# A minibinder for a Pirellulaceae response regulator receiver domain

The target is a signal transduction response regulator receiver domain from Pirellulaceae.

Target sequence: MSSKFEVLSAEDDPDIQFAIEIVLTQAGYGVTKVSNGRELLHVAGATRPDMILLDLRMPIVSGQEALAILKEDVATESIPVVVLSASPGDCASMLDQGADFFFSKPFESQALLDAVDACKNKSDFH

Starting binder: PLTREDAEQILDLLGQIFPTIGAREKELKERGGEAAAEELEELKEIRERASALRDRIRREMQQ

Folding the sequences together gives this model.
């Protein structure tokens, strides 16, 4: 049984999280949901998702702090990360910290799907 | 409270969801069977929740 491409989605707003989940699952991707940066770090290490979708605005551990930790840890540094932010000014910093893609809110659903597909294709080619 | 950017994001995502669900529902109704009926019930719940969310966001944005 081949496994789905699994996306770990970190978003503290349950309405955004629901909408993202449905867009991704209807496109054929698996989705695991977390609502804060501490939970993200724990689940990413435990499950090793195929990619992470990371909203920067989260309580407890911010998305920026979580990204830094993910990319400093050999266990998770290779997991592609797509960053979502309400602030376009974060783009250069997040890419410098190792994010694979960056989207400012609001972004188009197709752009998100294209980025996830690009992450999947990167994992297929080495 | 919900920011305008988040509200716009939700409405854009929901705009993608409804046509996709509708097309899937049509396919499943034509196919039939127990597995199709189970998936149709799941899609109905998703559609109901998505519709309620869209209506709530629209009301909040009108204020």
């Amino acid at each position: 049984m081949s496994s789905k491409f699994e996306v770990l989605s970190a978003e503290d707003d349950p309405d955004i999280q629901f909408a993202i989940e449905i867009v991704l699952t209807q496109a054929g991707y698996g989705v695991t949901k977390v609502s804060n940066g501490r939970e993200l770090l724990h689940v990413a290490g435990a499950t090793r998702p195929d990619m992470i979708l990371l909203d920067l605005r989260m309580p407890i551990v911010s998305g920026q702090e979580a990204l830094a930790i993910l990319k400093e840890d050999v266990a998770t540094e290779s997991i592609p990360v797509v960053v979502l932010s309400a602030s376009p000014g974060d783009c250069a910093s997040m890419l410098d910290q190792g994010a694979d893609f960056f989207f400012s809110k609001p972004f188009e659903s197709q752009a998100l799907l294209d980025a996830v597909d690009a992450c999947k294709n990167k994992s297929d080619f080495h | 409270p919900l920011t305008r950017e988040d509200a716009e994001q939700i409405l854009d995502l929901l705009g993608q969801i409804f046509p996709t669900i509708g097309a899937r529902e049509k396919e499943l109704k034509e196919r039939g069977g127990e597995a199709a009926a189970e998936e149709l019930e799941e899609l109905k719940e998703i559609r109901e929740r998505a519709s309620a969310l869209r209506d709530r966001i629209r009301r909040e944005m009108q204020q």

All structures and outcomes here are computed predictions, and none is measured in an experiment.

## Along the binder's two helices

The binder's Ala50, in its second helix, rests against the target's Phe18. Does Ala50Ser improve predicted binding, or is it a liability? Neither; it's neutral. Serine only grazes the ring, suggesting that this small contact contributes little. The starting design remains the baseline, which changes only when a step improves on it.

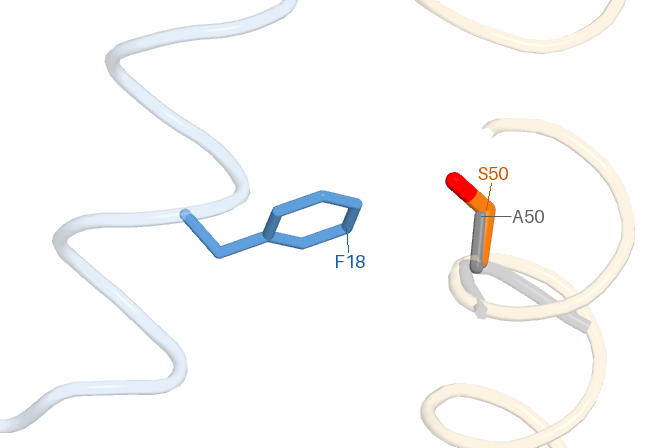
Ala50Ser beside the target's Phe18, with the old side chain gray, the new one orange and target residues blue. The close-ups each come from a single predicted structure, whose polar contacts are dashed; the text counts only contacts that most of the models share.

On the same helix, Leu43 brushes the target's Gln26. What would you expect of Leu43Arg? Probably weaker engagement, the prediction says. Arginine touches Gln26 just as lightly, so the contacts don't explain the loss.

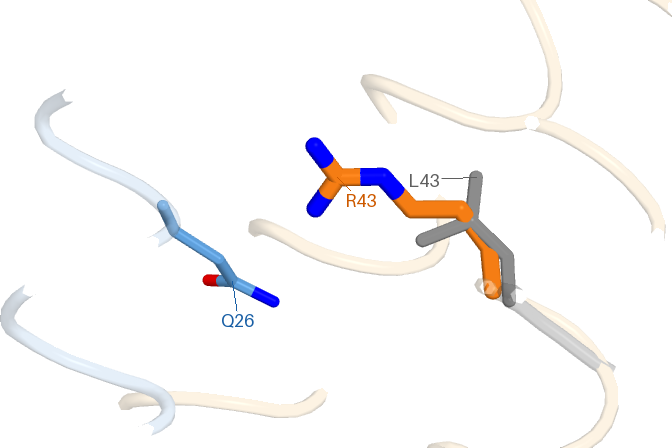
Leu43Arg near the target's Gln26.

Gln9, in the binder's first helix, lies against the target's Pro106 and Phe107 and hydrogen-bonds to the Phe107 backbone. Is Gln9Val a predicted improvement? No; binding is neither better nor worse. Valine cannot make that bond but touches both residues and Lys105. Elsewhere, the binder's Glu5, Asp12 and Leu13 pick up contacts, which may compensate.

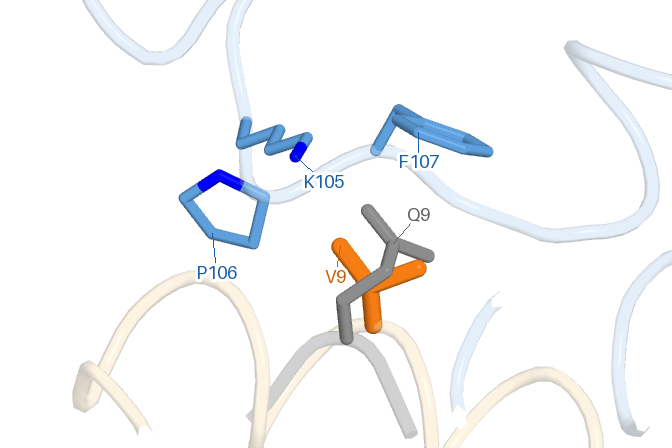
Gln9Val with the target's Lys105, Pro106 and Phe107.

Leu53, in the binder's second helix, leans on the target's Asp15. Is it true that Leu53Lys would impair recognition? True, recognition is predicted to suffer. Lysine forms a salt bridge with Asp15 and reaches Phe18, while the binder's Glu8 leaves the target's Pro106. The new ion pair may not repay the cost of drawing a charge partly out of water.

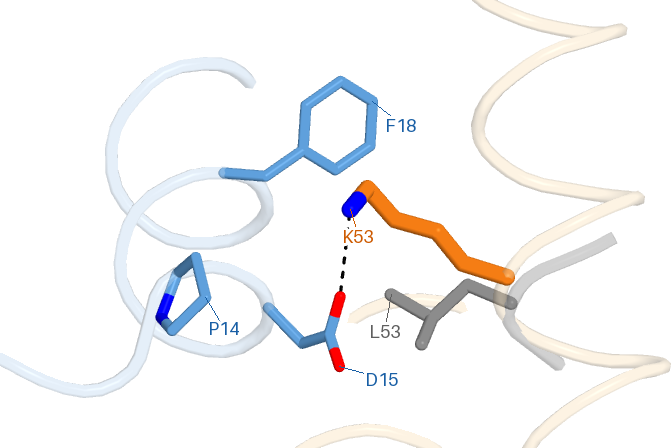
Leu53Lys with the target's Pro14, Asp15 and Phe18.

The binder's Gln16, in the first helix, touches the target's Ser109, while Ile46 and Leu53 meet the target's Ile22 and Asp15. Does Gln16Glu/Ile46Met/Leu53Ser help or hurt? It's a large liability for predicted binding. Glutamate hydrogen-bonds to Ser109, serine does so to Asp15, and methionine stays against Ile22. The binder's Arg49, however, nears the target's like-charged Lys33, and Glu8 again loses its contact. The new bonds apparently cannot offset the disturbance, though no single mutation can be blamed.

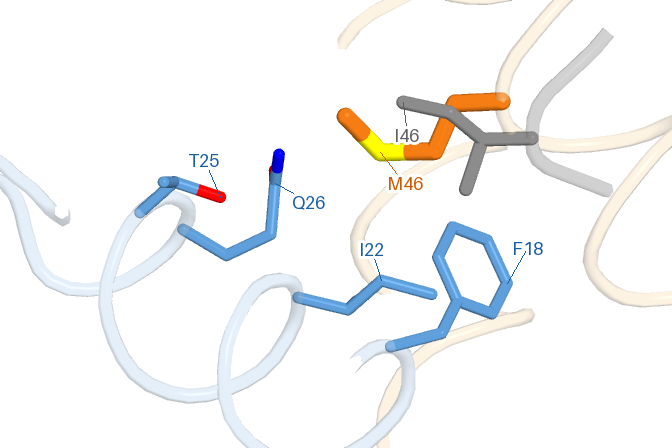
Ile46Met with the target's Phe18, Ile22, Thr25 and Gln26.

Glu8, Thr20 and Ala50 of the binder contact the target's Pro106, Gln26 and Phe18, respectively. What follows from Glu8Met/Thr20Ser/Ala50Met? Weaker engagement is expected. Met50 keeps Phe18, but Met8 and Ser20 have no lasting partner. The binder's Leu13 also trades the target's Val23 for Phe107. These losses may outweigh Gln16's new contacts with the target's Glu108 and Ser109 backbone, but the mutations' effects cannot be separated.

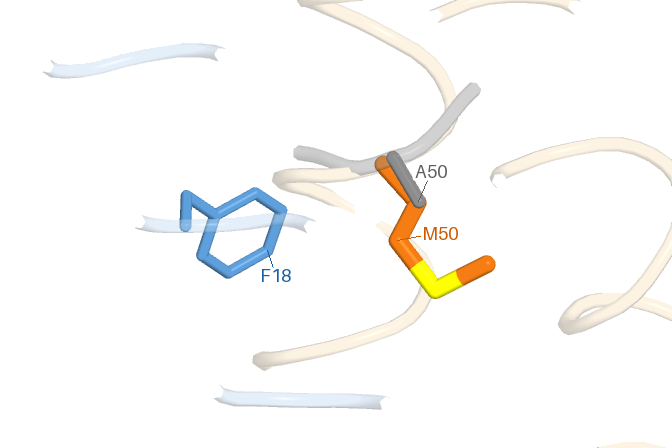
Ala50Met beside the target's Phe18.

Arg56, in the binder's second helix, forms a salt bridge with the target's Asp15. Does Arg56Tyr improve predicted binding? No, it's a regression. Tyrosine makes no stable contact with the target, and losing the charge pair is the likely cause.

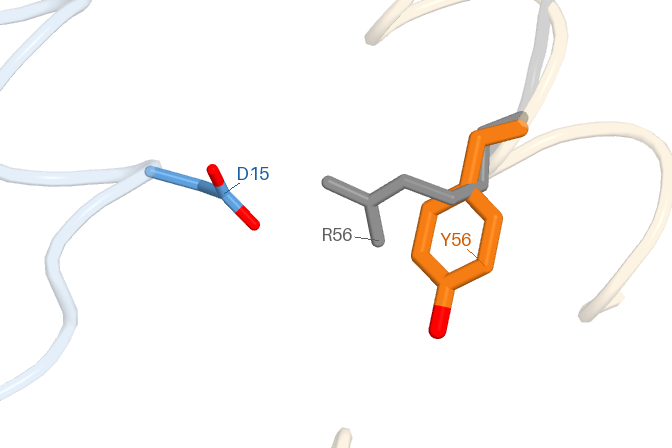
Arg56Tyr near the target's Asp15.

## The patch around the target's Val23

The binder's Ile17, in the first helix, nestles against the target's Ala19, Ile22 and Val23. Would Ile17Val impair recognition? No; predicted recognition stays steady. The shorter valine keeps only Ile22, yet seems to supply enough nonpolar surface.

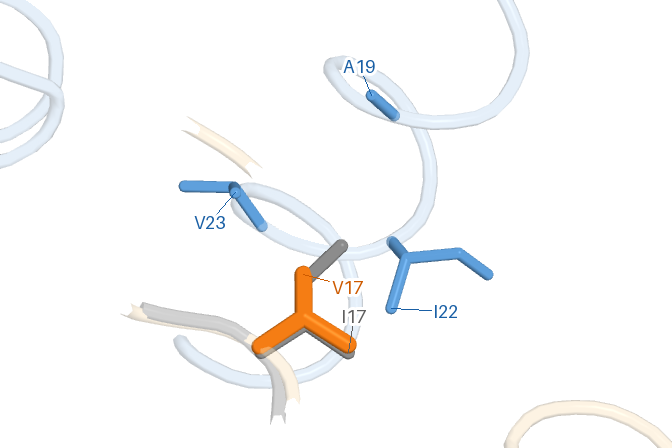
Ile17Val with the target's Ala19, Ile22 and Val23.

With isoleucine still on that patch in the baseline, is Ile17Lys a gain or a liability? It's a severe predicted liability, and the binder can no longer be placed reliably. Together with valine, this suggests that the patch tolerates a smaller side chain but resists burying a charge.

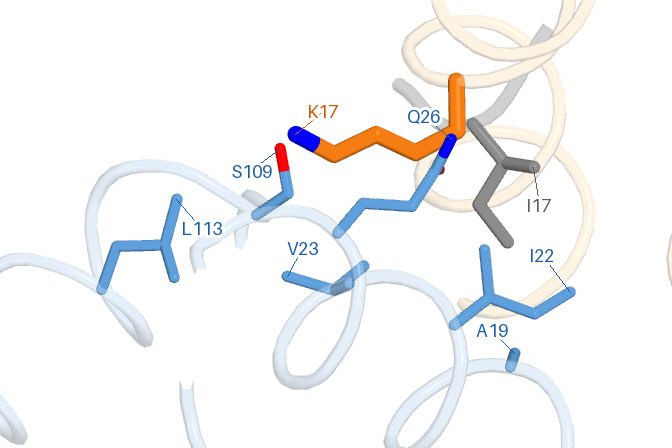
Ile17Lys with the target's Ala19, Ile22, Val23, Gln26, Ser109 and Leu113.

## The periphery and the binder's N-terminus

Lys29, in the binder's first helix, has no lasting contact with the target. What should Lys29Arg do? Probably nothing to engagement, as modelled. Arginine keeps the charge and likewise stays clear of the interface.

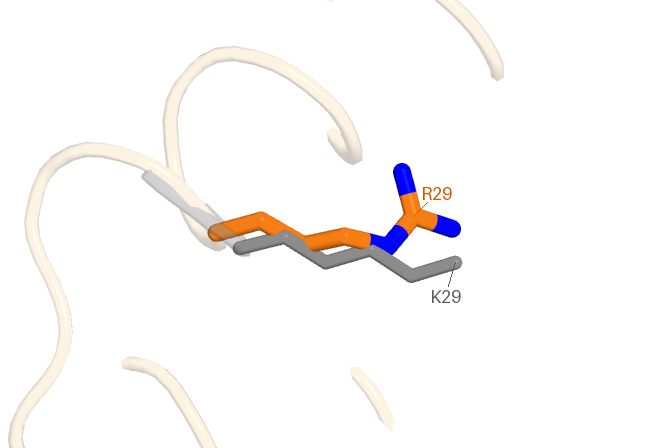
Lys29Arg, with no target residue close enough to draw.

Early in that helix, Glu5 skims the target's Lys105 and Pro106. Does Glu5Gln represent an improvement? No; computed binding is about the same. Glutamine hydrogen-bonds to the Lys105 backbone, but such a bond at the edge may be worth little more than one to water.

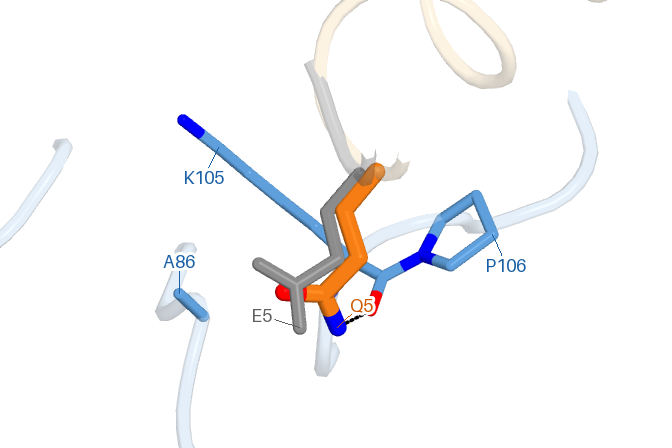
Glu5Gln with the target's Ala86, Lys105 and Pro106.

Leu2, in the binder's N-terminal loop, only just reaches the target's Asp13. Is it true that Leu2Arg would impair recognition? Not true; recognition is predicted to improve. Arginine forms salt bridges with the target's Asp13 and Asp15, and from a loop it can probably do so while staying partly in water. The binder's Glu5 also settles against the target's Lys105, while Ala50 slips off Phe18. Leu2Arg enters the baseline.

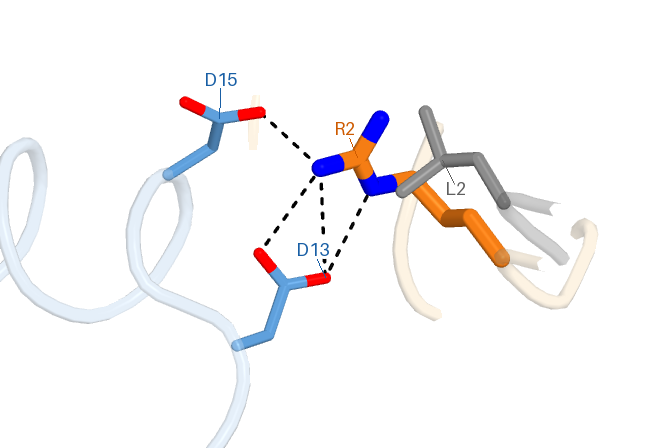
Leu2Arg with the target's Asp13 and Asp15.

## The target's Lys105 to Leu113 stretch and its neighbors

The binder's Gln16 sits against the target's Ser109. Does Gln16Met strengthen binding or weaken it? It improves predicted binding. Methionine keeps Ser109 and also reaches the target's Val23, Gln110 and Leu113, so its flexible nonpolar chain probably extends the hydrophobic interface. The backbone of the binder's Leu13 now hydrogen-bonds to Ser109. Gln16Met joins Leu2Arg in the baseline.

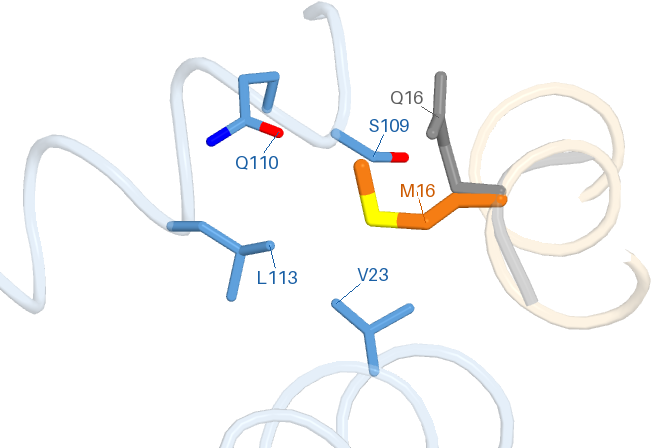
Gln16Met with the target's Val23, Ser109, Gln110 and Leu113.

In the binder's first helix, Glu8 touches the target's Pro106, Asp12 hydrogen-bonds with Ser109, and Leu13 covers Ala19 and Val23. What do you expect from Glu8Asn/Asp12Ile/Leu13Asp? Far weaker predicted engagement, with no dependable placement of the binder. A charge facing nonpolar residues at position 13 is a plausible cause, as is the loss of Asp12's polar side chain, but neither is tested alone.

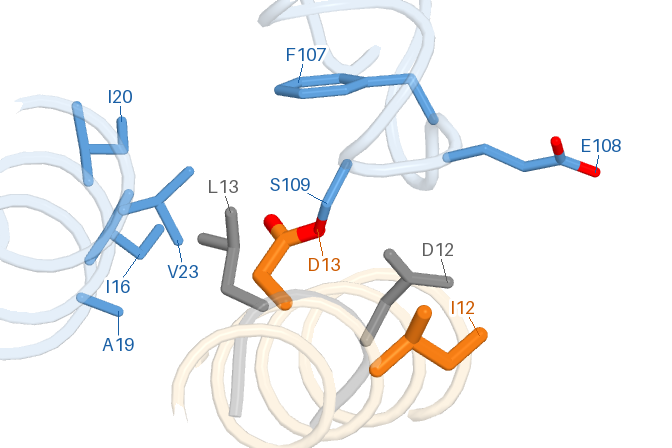
Leu13Asp and Asp12Ile, laid onto the earlier design's pose, with target residues including Ala19, Val23, Phe107 and Ser109.

Over in the second helix, the binder's Ile46 presses against the target's Ile22. Is Ile46Lys an improvement? No, it's a large predicted regression. Lysine still touches Ile22, but presumably brings its charge to a surface that cannot stabilize it.

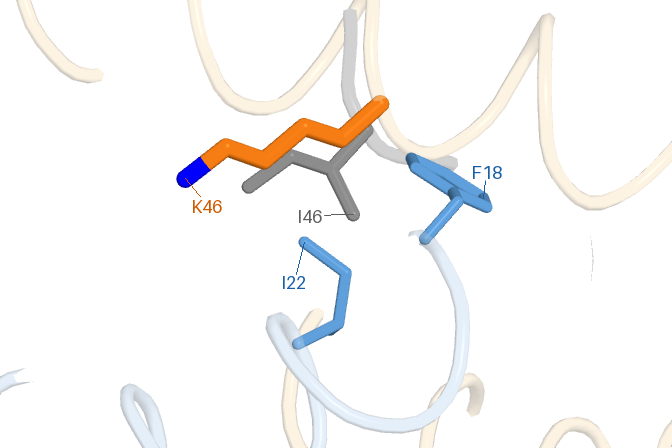
Ile46Lys with the target's Phe18 and Ile22.

In the current baseline, the binder's Glu5 rests on the target's Lys105 and Pro106. Would Glu5Gln impair recognition in this setting? No; recognition is expected to stay steady. Glutamine keeps only Lys105, again suggesting that this position does not need its charge.

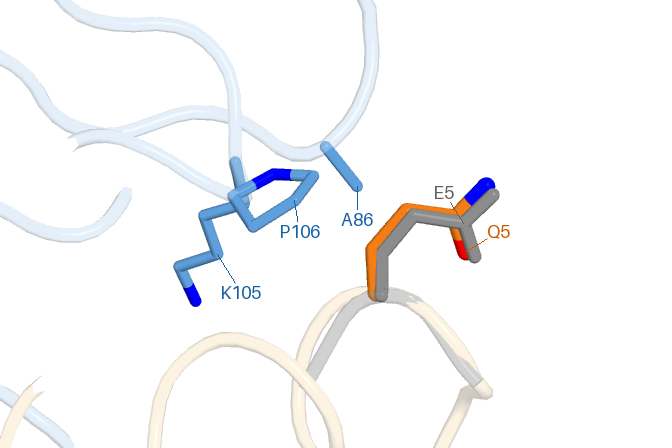
Glu5Gln in the updated baseline, with the target's Ala86, Lys105 and Pro106.

The binder's Asp12 hydrogen-bonds with the target's Ser109, while Ala52 and Arg59, in the second helix, have no regular target partner. Does Asp12Glu/Ala52Asp/Arg59Glu help, or is it a liability? It improves predicted binding and becomes the baseline. Glu12 keeps backbone-mediated hydrogen bonds with Ser109 and lies against the target's Glu108, though the Leu13 backbone bond disappears. Asp52 and Glu59 stay off the interface. The longer reach at position 12 may help, but the distant charges could also act indirectly, so the credit stays with the group.

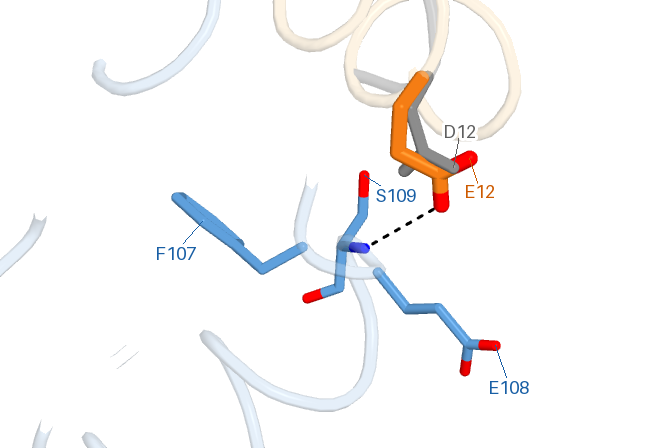
Asp12Glu with the target's Phe107, Glu108 and Ser109.

## What the target's surface favors

The best design carries Leu2Arg/Asp12Glu/Gln16Met/Ala52Asp/Arg59Glu. Its modelled interface is confident, and its predicted binding is far better than the starting design's.

Final binder: PRTREDAEQILELLGMIFPTIGAREKELKERGGEAAAEELEELKEIRERASDLRDRIREEMQQ

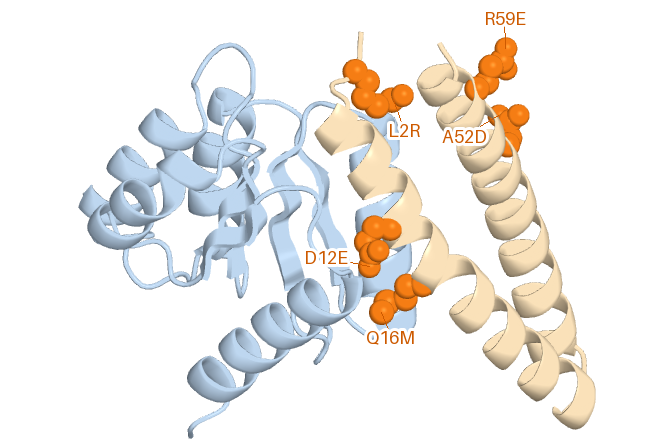
The final complex, with the target pale blue, the binder pale orange and side chains that differ from the start as orange spheres.

The predictions favor nonpolar side chains over the target's Ala19, Ile22 and Val23: leucine at binder position 13, isoleucine or valine at 17, and isoleucine at 46. Methionine at 16 extends this surface toward the target's Leu113. They also favor arginine at binder position 2, facing the target's Asp13 and Asp15, and at 56, facing Asp15. An acidic residue at 12 sits well by the target's Ser109, although glutamate's advantage there is not isolated. Binder positions 5, 9, 29 and 50 tolerate the single substitutions tried.

The predictions argue against lysine at binder positions 17 and 46, arginine at 43, giving up the Arg56 salt bridge, and probably aspartate at 13. They also prefer leucine to lysine at 53, even though lysine pairs with the target's Asp15. Charge appears to pay where it meets an opposite charge without displacing useful nonpolar packing.